Client: The target is YabP, a sporulation protein from a Syntrophomonadaceae bacterium, or possibly one domain of it. Its sequence is: MQTHNLVLTNREFLEVSGVTYVSSFDDREVVLDTGQGSLHVIGEDLNISQLSLDQGNVVIQGKIMCMEYKATAKSMKGKGKSLVNRILK

The starting design is a 94-residue minibinder: SKEEYVRKALEILDLLRNGEKVNVGPDTLEPSPGGQSKLDIARYILQYLNRMRVPYEDIERVASRIEEVIPDLRVEVIEIEPGKMRFELERVDN

Co-folded model of the target and the binder:
Amino acid sequence: MQTHNLVLTNREFLEVSGVTYVSSFDDREVVLDTGQGSLHVIGEDLNISQLSLDQGNVVIQGKIMCMEYKATAKSMKGKGKSLVNRILK
Amino acid sequence: SKEEYVRKALEILDLLRNGEKVNVGPDTLEPSPGGQSKLDIARYILQYLNRMRVPYEDIERVASRIEEVIPDLRVEVIEIEPGKMRFELERVDN
Repeated sequence: MQTHNLVLTNREFLEVSGVTYVSSFDDREVVLDTGQGSLHVIGEDLNISQLSLDQGNVVIQGKIMCMEYKATAKSMKGKGKSLVNRILK
Repeated sequence: SKEEYVRKALEILDLLRNGEKVNVGPDTLEPSPGGQSKLDIARYILQYLNRMRVPYEDIERVASRIEEVIPDLRVEVIEIEPGKMRFELERVDN
């Protein structure tokens, strides 16, 4: 079991361990799956500068404004993964 | 030019398709010898093109190529504001 740590330096450099997946990202939000829940990193000019899922490490740079853990929604399955409304392209 | 960024991104993805081991970045789309994971390269490419304000249609084409290179990955490109994209990644079983 990998320990989940956050190291935030100057609100500009966030090192995250215990990451199991990266589920979404843009320049204002990065969503990481961790053993402790879904971690939502909110900020400005966010950039993932390192991604190693075999080591469970992610580094995020930018102006970090909020870090929020959201409870994992109760699974609807485990049978249908694409139940939810998808935005048409 | 933005067309040049797309061309370079597709060239990197072709290298991965051919089984070549490369690194990319941190500030260019010039590949070098290395063993960076395909997922990390895909993340880098998407972020790079997004920062360069590459149009949605071109980023979507690159995302489709990423899905060919990484068959168990689904990439959704969402334009959240003009010229700014969000990327959603989903692992699929095959």

Where does it sit?

Consultant: On the target's strands around Y21 to D26 and N47 to S52, and the adjoining loops. The binder's second strand pairs with the backbone of the target's S23 and F25, while its second helix lies against the target's F25, I48 and L51. Every structure here is computed, and every verdict on binding rests on a prediction, not a measurement.

Client: The first candidate changes the binder with E11A and N18R, in its first helix. Neither original residue keeps contact with the target. What happens?

Consultant: The pair is predicted to improve binding and is carried forward. Neither new residue reaches the target, but the interface shifts. The binder's P26 gains the target's S49, D40 hydrogen-bonds to the target's L53 backbone, and R43 trades the target's I48 for Y21, while L39 loses the target's L53. The effect is presumably indirect, and neither change can take sole credit.

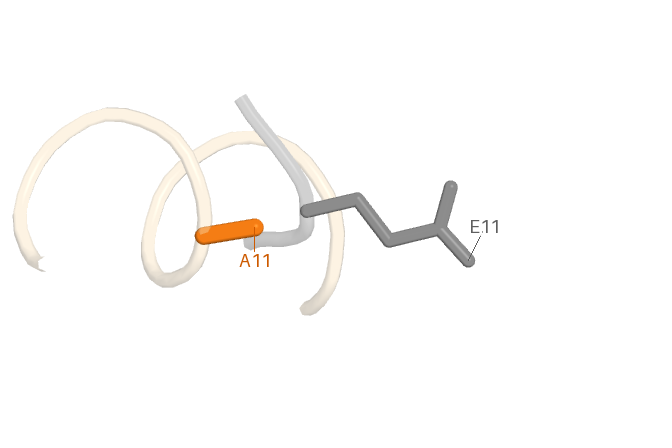
E11A, with no target residue near enough to draw; close-ups show old side chains in gray, new ones in orange and target residues in blue. In every panel, a dashed line is a polar contact in that particular model; the description keeps to bonds found in a majority of the models.

Client: What about P26L with Q47S? The loop proline rests on the target's S49, and the glutamine, in the second helix, hydrogen-bonds to the target's N47 and I48 backbone.

Consultant: Together they are predicted to impair binding severely, leaving no reliable pose. Serine may be too short for those bonds, though losing the rigid proline could also matter.

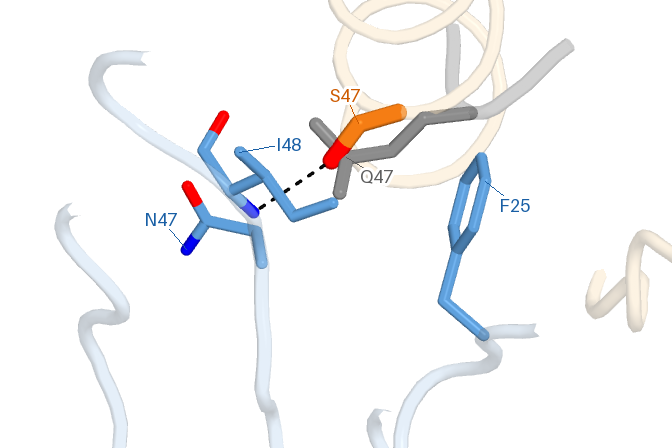
Q47S beside the target's F25, N47 and I48.

Client: And L73M with M85A? L73, in the first strand, grazes the target's Y21; M85, in the second, grazes the target's F25 and D26.

Consultant: These are predicted to impair binding. M73 still brushes Y21, and A85 brushes only D26. Such faint contacts explain little; the binder's own packing may suffer.

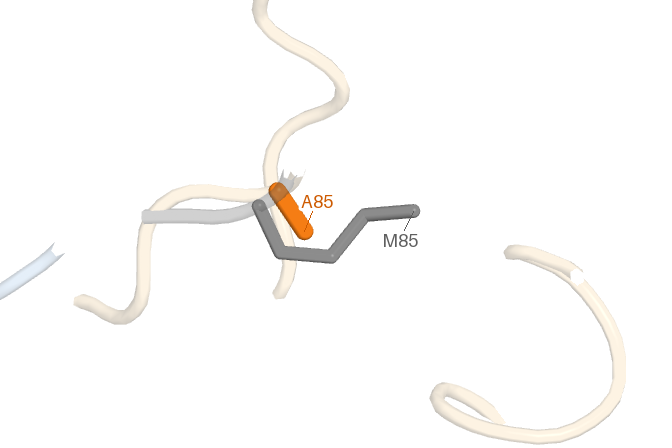
M85A, with no target residue within drawing range.

Client: Suppose Q47Y replaces that hydrogen-bonding glutamine, while E90N removes a second-strand salt bridge to the target's K77?

Consultant: This candidate is predicted to impair binding greatly, and no dependable pose emerges. Tyrosine probably cannot reproduce glutamine's bonds in that space, although E90N may contribute.

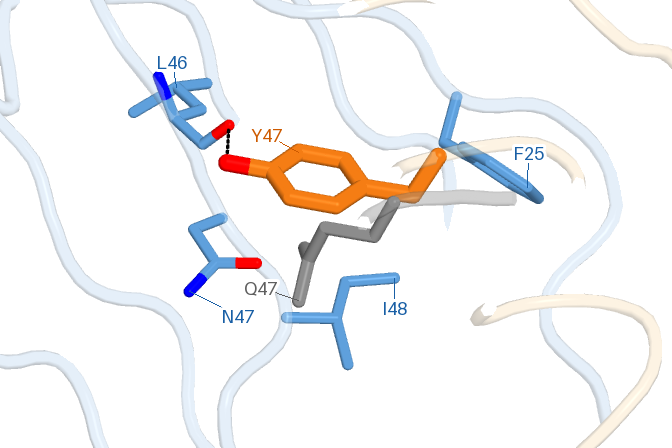
Q47Y near the target's F25, L46, N47 and I48.

Client: How does L46H fare? That second-helix leucine only skims the target's F25.

Consultant: Alone, it is predicted to impair binding sharply, with the pose left uncertain. A polar ring likely disturbs hydrophobic packing beside F25 or within the binder.

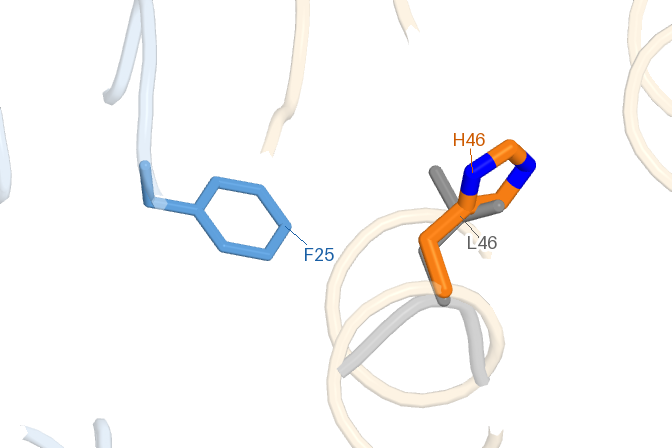
L46H by the target's F25, with the variant overlaid on the earlier design's pose.

Client: Consider R43L with E90R. The second-helix arginine lies against the target's Y21, V22, F25 and L51 and hydrogen-bonds to the V22 backbone; E90 pairs with the target's K77.

Consultant: Predicted binding is about unchanged, so neither is kept. L43 retains V22, F25 and L51, and the binder's L39 picks up the target's Y21 and L53. R90 loses the salt bridge. Both polar links seem dispensable, though a gain and a loss could be cancelling.

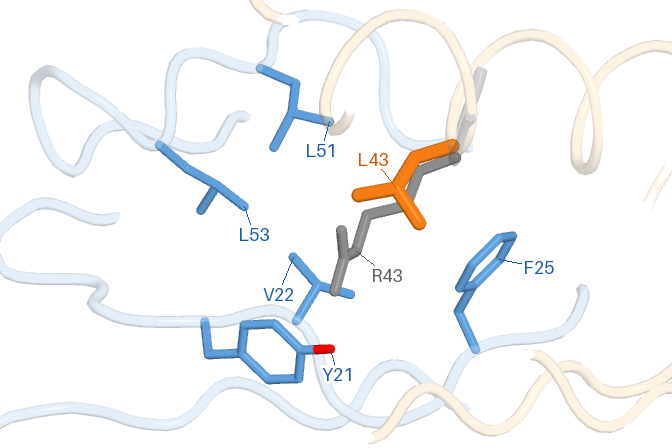
R43L among the target's Y21, V22, F25, L51 and L53.

Client: What if the same arginine gets R43W, alongside E88H, where the second-strand glutamate lightly meets the target's S23 and S24?

Consultant: That combination is predicted to impair binding. H88 stays marginal. W43 keeps the V22 hydrogen bond and spreads onto the target's S23 and S24, but the binder's L89 loses the target's F25. The bulky ring may crowd the site, though it is not tested alone.

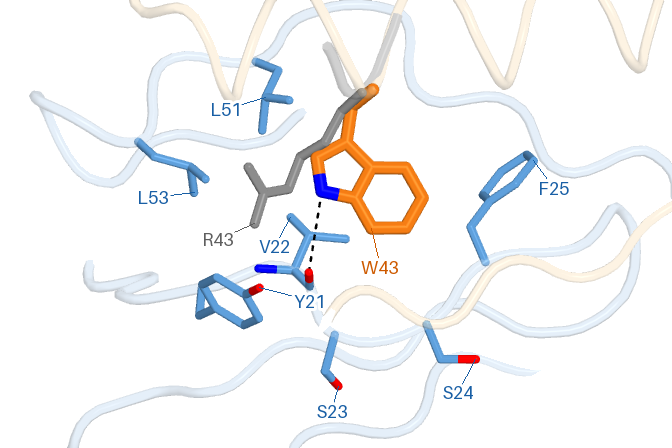
R43W against the target's Y21 to F25, L51 and L53.

Client: And R43I by itself, replacing the arginine on that same patch?

Consultant: Isoleucine is predicted to improve binding, and joins E11A and N18R in the best design so far. It packs against the target's V22, F25 and L51 without the hydrogen bond. The binder's L39 gains the target's Y21 and L53, and L46 settles onto the target's F25. A compact, branched side chain probably suits this greasy patch and lets its neighbors close in.

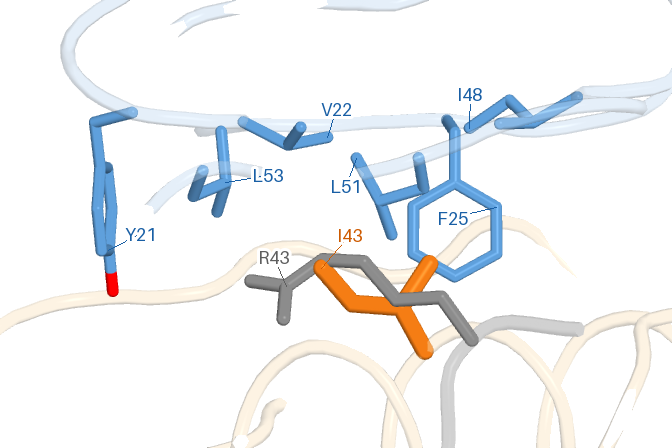
R43I amid the target's Y21, V22, F25, I48, L51 and L53.

Client: What does E67I do, at a third-helix position with no lasting target contact?

Consultant: It leaves predicted binding much the same and is set aside. I67 makes no steady contact either, though the binder's R91 adds a backbone hydrogen bond with the target's Y21.

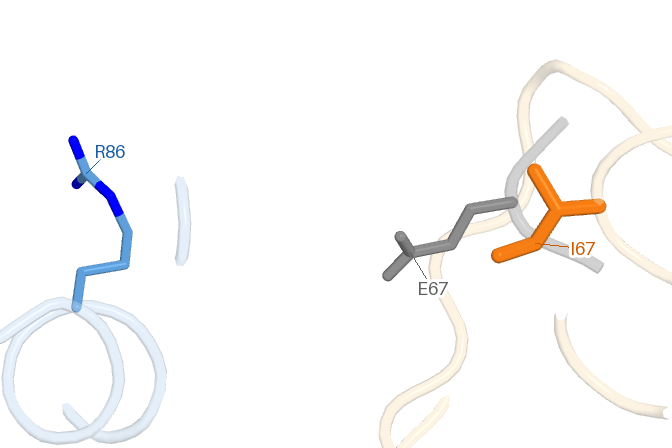
E67I, with the target's R86 nearby.

Client: And Y56I, also in the third helix and off the interface?

Consultant: The prediction hardly moves, so tyrosine stays. Isoleucine finds no stable partner on the target either.

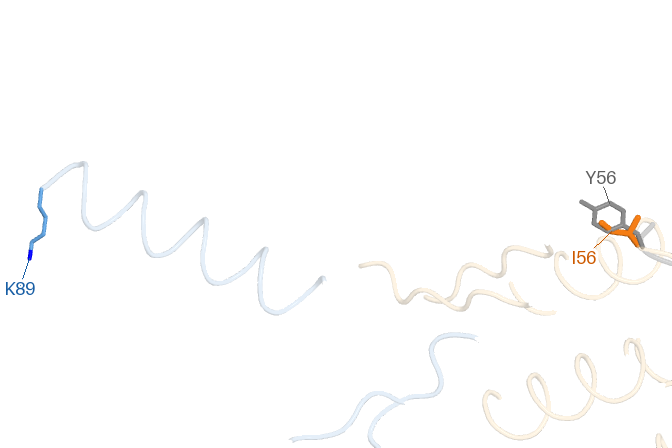
Y56I, with the target's K89 in view.

Client: How about A63Q with R86S? A63, in the third helix, has no steady contact. R86, in the second strand, forms salt bridges with the target's D26 and E29 and hydrogen-bonds to its S24.

Consultant: Predicted binding holds roughly level, and neither is adopted. Q63 stays clear of the target, while S86 hydrogen-bonds to D26. That bond may compensate, or the salt bridges may contribute little.

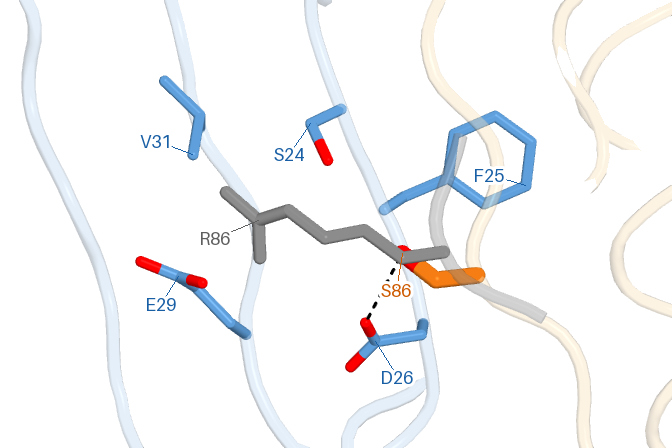
R86S facing the target's S24, F25, D26, E29 and V31.

Client: What of M85L with F87Y? M85 brushes the target's F25 and D26, while nearby F87 packs against that F25 and pairs with its backbone.

Consultant: The two are predicted to impair binding. Y87 keeps both interactions and L85 grazes only D26, so the contacts offer little explanation. A hydroxyl may be unwelcome in hydrophobic surroundings, or methionine may fit the binder better.

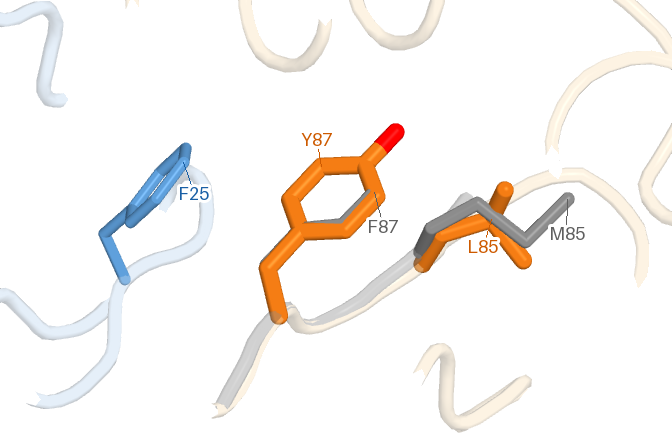
F87Y and M85L near the target's F25.

Client: Take I43M with D93W. I43 sits on the target's V22, F25 and L51; D93, in a loop, has no steady partner there.

Consultant: Compared with the best design so far, this is predicted to impair binding. M43 touches the same residues and W93 stays away, but the binder's L46 loses the target's F25, and D40 its bond to the target's L53. Flexible methionine may brace the helix less well, though D93W could share the blame.

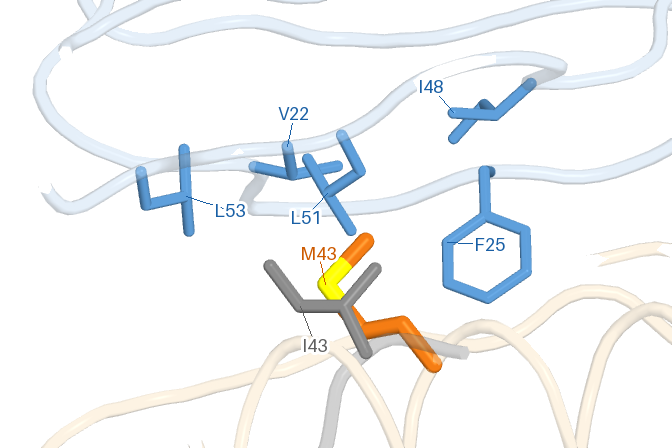
I43M among the target's V22, F25, I48, L51 and L53.

Client: And E76D, in the first strand, where glutamate has no persistent target contact?

Consultant: It makes little predicted difference and is dropped. Aspartate preserves the charge and likewise forms no lasting contact.

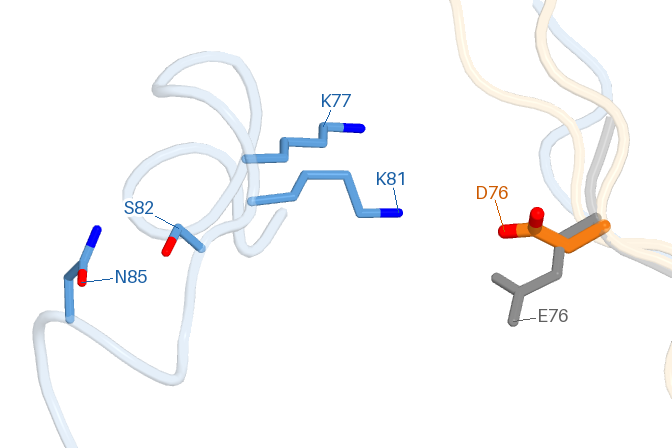
E76D near the target's K77, K81, S82 and N85.

Client: What about M85K with L89Y? M85 skims the target's F25 and D26. L89, on the same strand, lies against the target's Y21 and F25 and pairs with its S23 backbone.

Consultant: They are predicted to impair binding heavily. Y89 keeps those contacts and adds packing on S23, and K85 remains peripheral, but the binder's L46 loses the target's F25. A larger ring or a poorly accommodated charge could be disrupting the cluster.

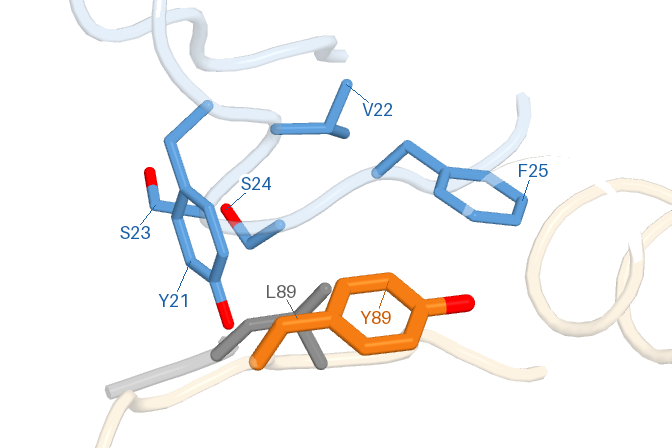
L89Y alongside the target's Y21 to F25.

Client: How does S64V do, at a third-helix serine that is off the interface?

Consultant: Binding is predicted to stay about where it is, so serine remains. Valine does not engage the target either.

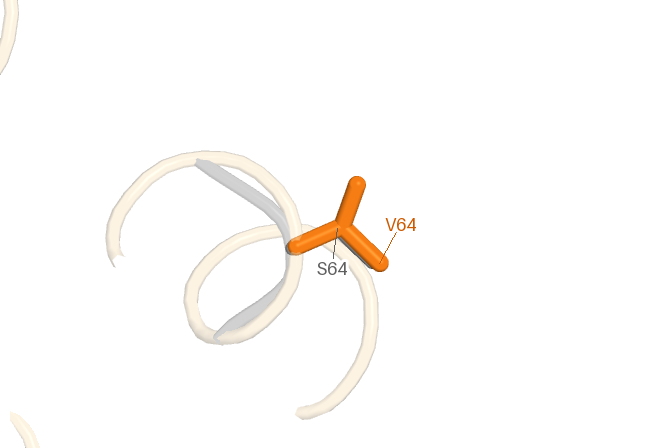
S64V, with the old binder overlaid on the new pose and no target residue near enough to draw.

Client: And L73Q, where the first-strand leucine grazes the target's Y21?

Consultant: Predicted binding is essentially unaltered, and the change is not kept. Q73 packs against Y21 and hydrogen-bonds to it, but the cost of taking that amide out of water may offset the gain.

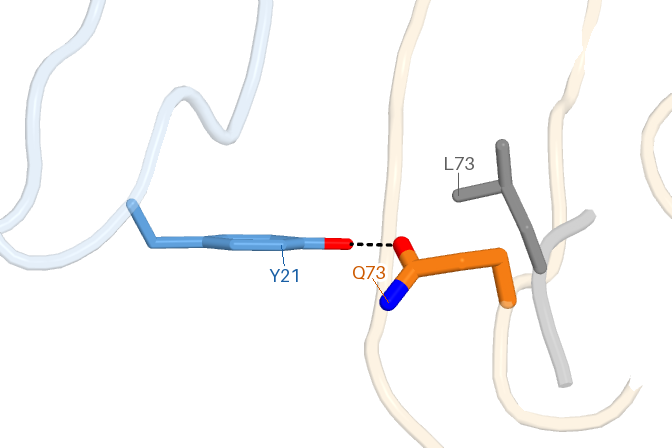
L73Q next to the target's Y21.

Client: Which design comes out best overall?

Consultant: The one carrying E11A, N18R and R43I. It is predicted to improve binding over the start, with a confidently modelled interface. Its sequence is: SKEEYVRKALAILDLLRRGEKVNVGPDTLEPSPGGQSKLDIAIYILQYLNRMRVPYEDIERVASRIEEVIPDLRVEVIEIEPGKMRFELERVDN

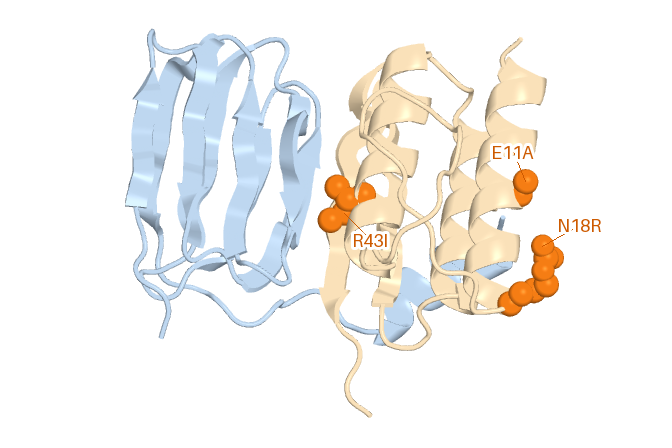
The whole final complex, with the target pale blue, the binder pale orange and side chains that differ from the start as orange spheres.

Client: So what does this target want from a binder?

Consultant: The predictions favor a snug hydrophobic cluster on the target's Y21, V22, F25, L51 and L53. On the binder, that means compact isoleucine at 43 and leucine at 46, supported by L39, F87 and L89, with the last two also pairing with the target's backbone. They also favor keeping the binder's Q47 for hydrogen bonds to the target's N47 and I48, and keeping M85, although both are only ever changed alongside something else.

The salt bridges from the binder's R86 and E90 look negotiable, and the third-helix changes tried make little difference. The predictions argue most clearly against histidine at the binder's 46 and, on evidence from paired changes, against tryptophan or methionine at 43 and tyrosine at 87 or 89. Fit around the target's F25 seems to matter more than adding contacts.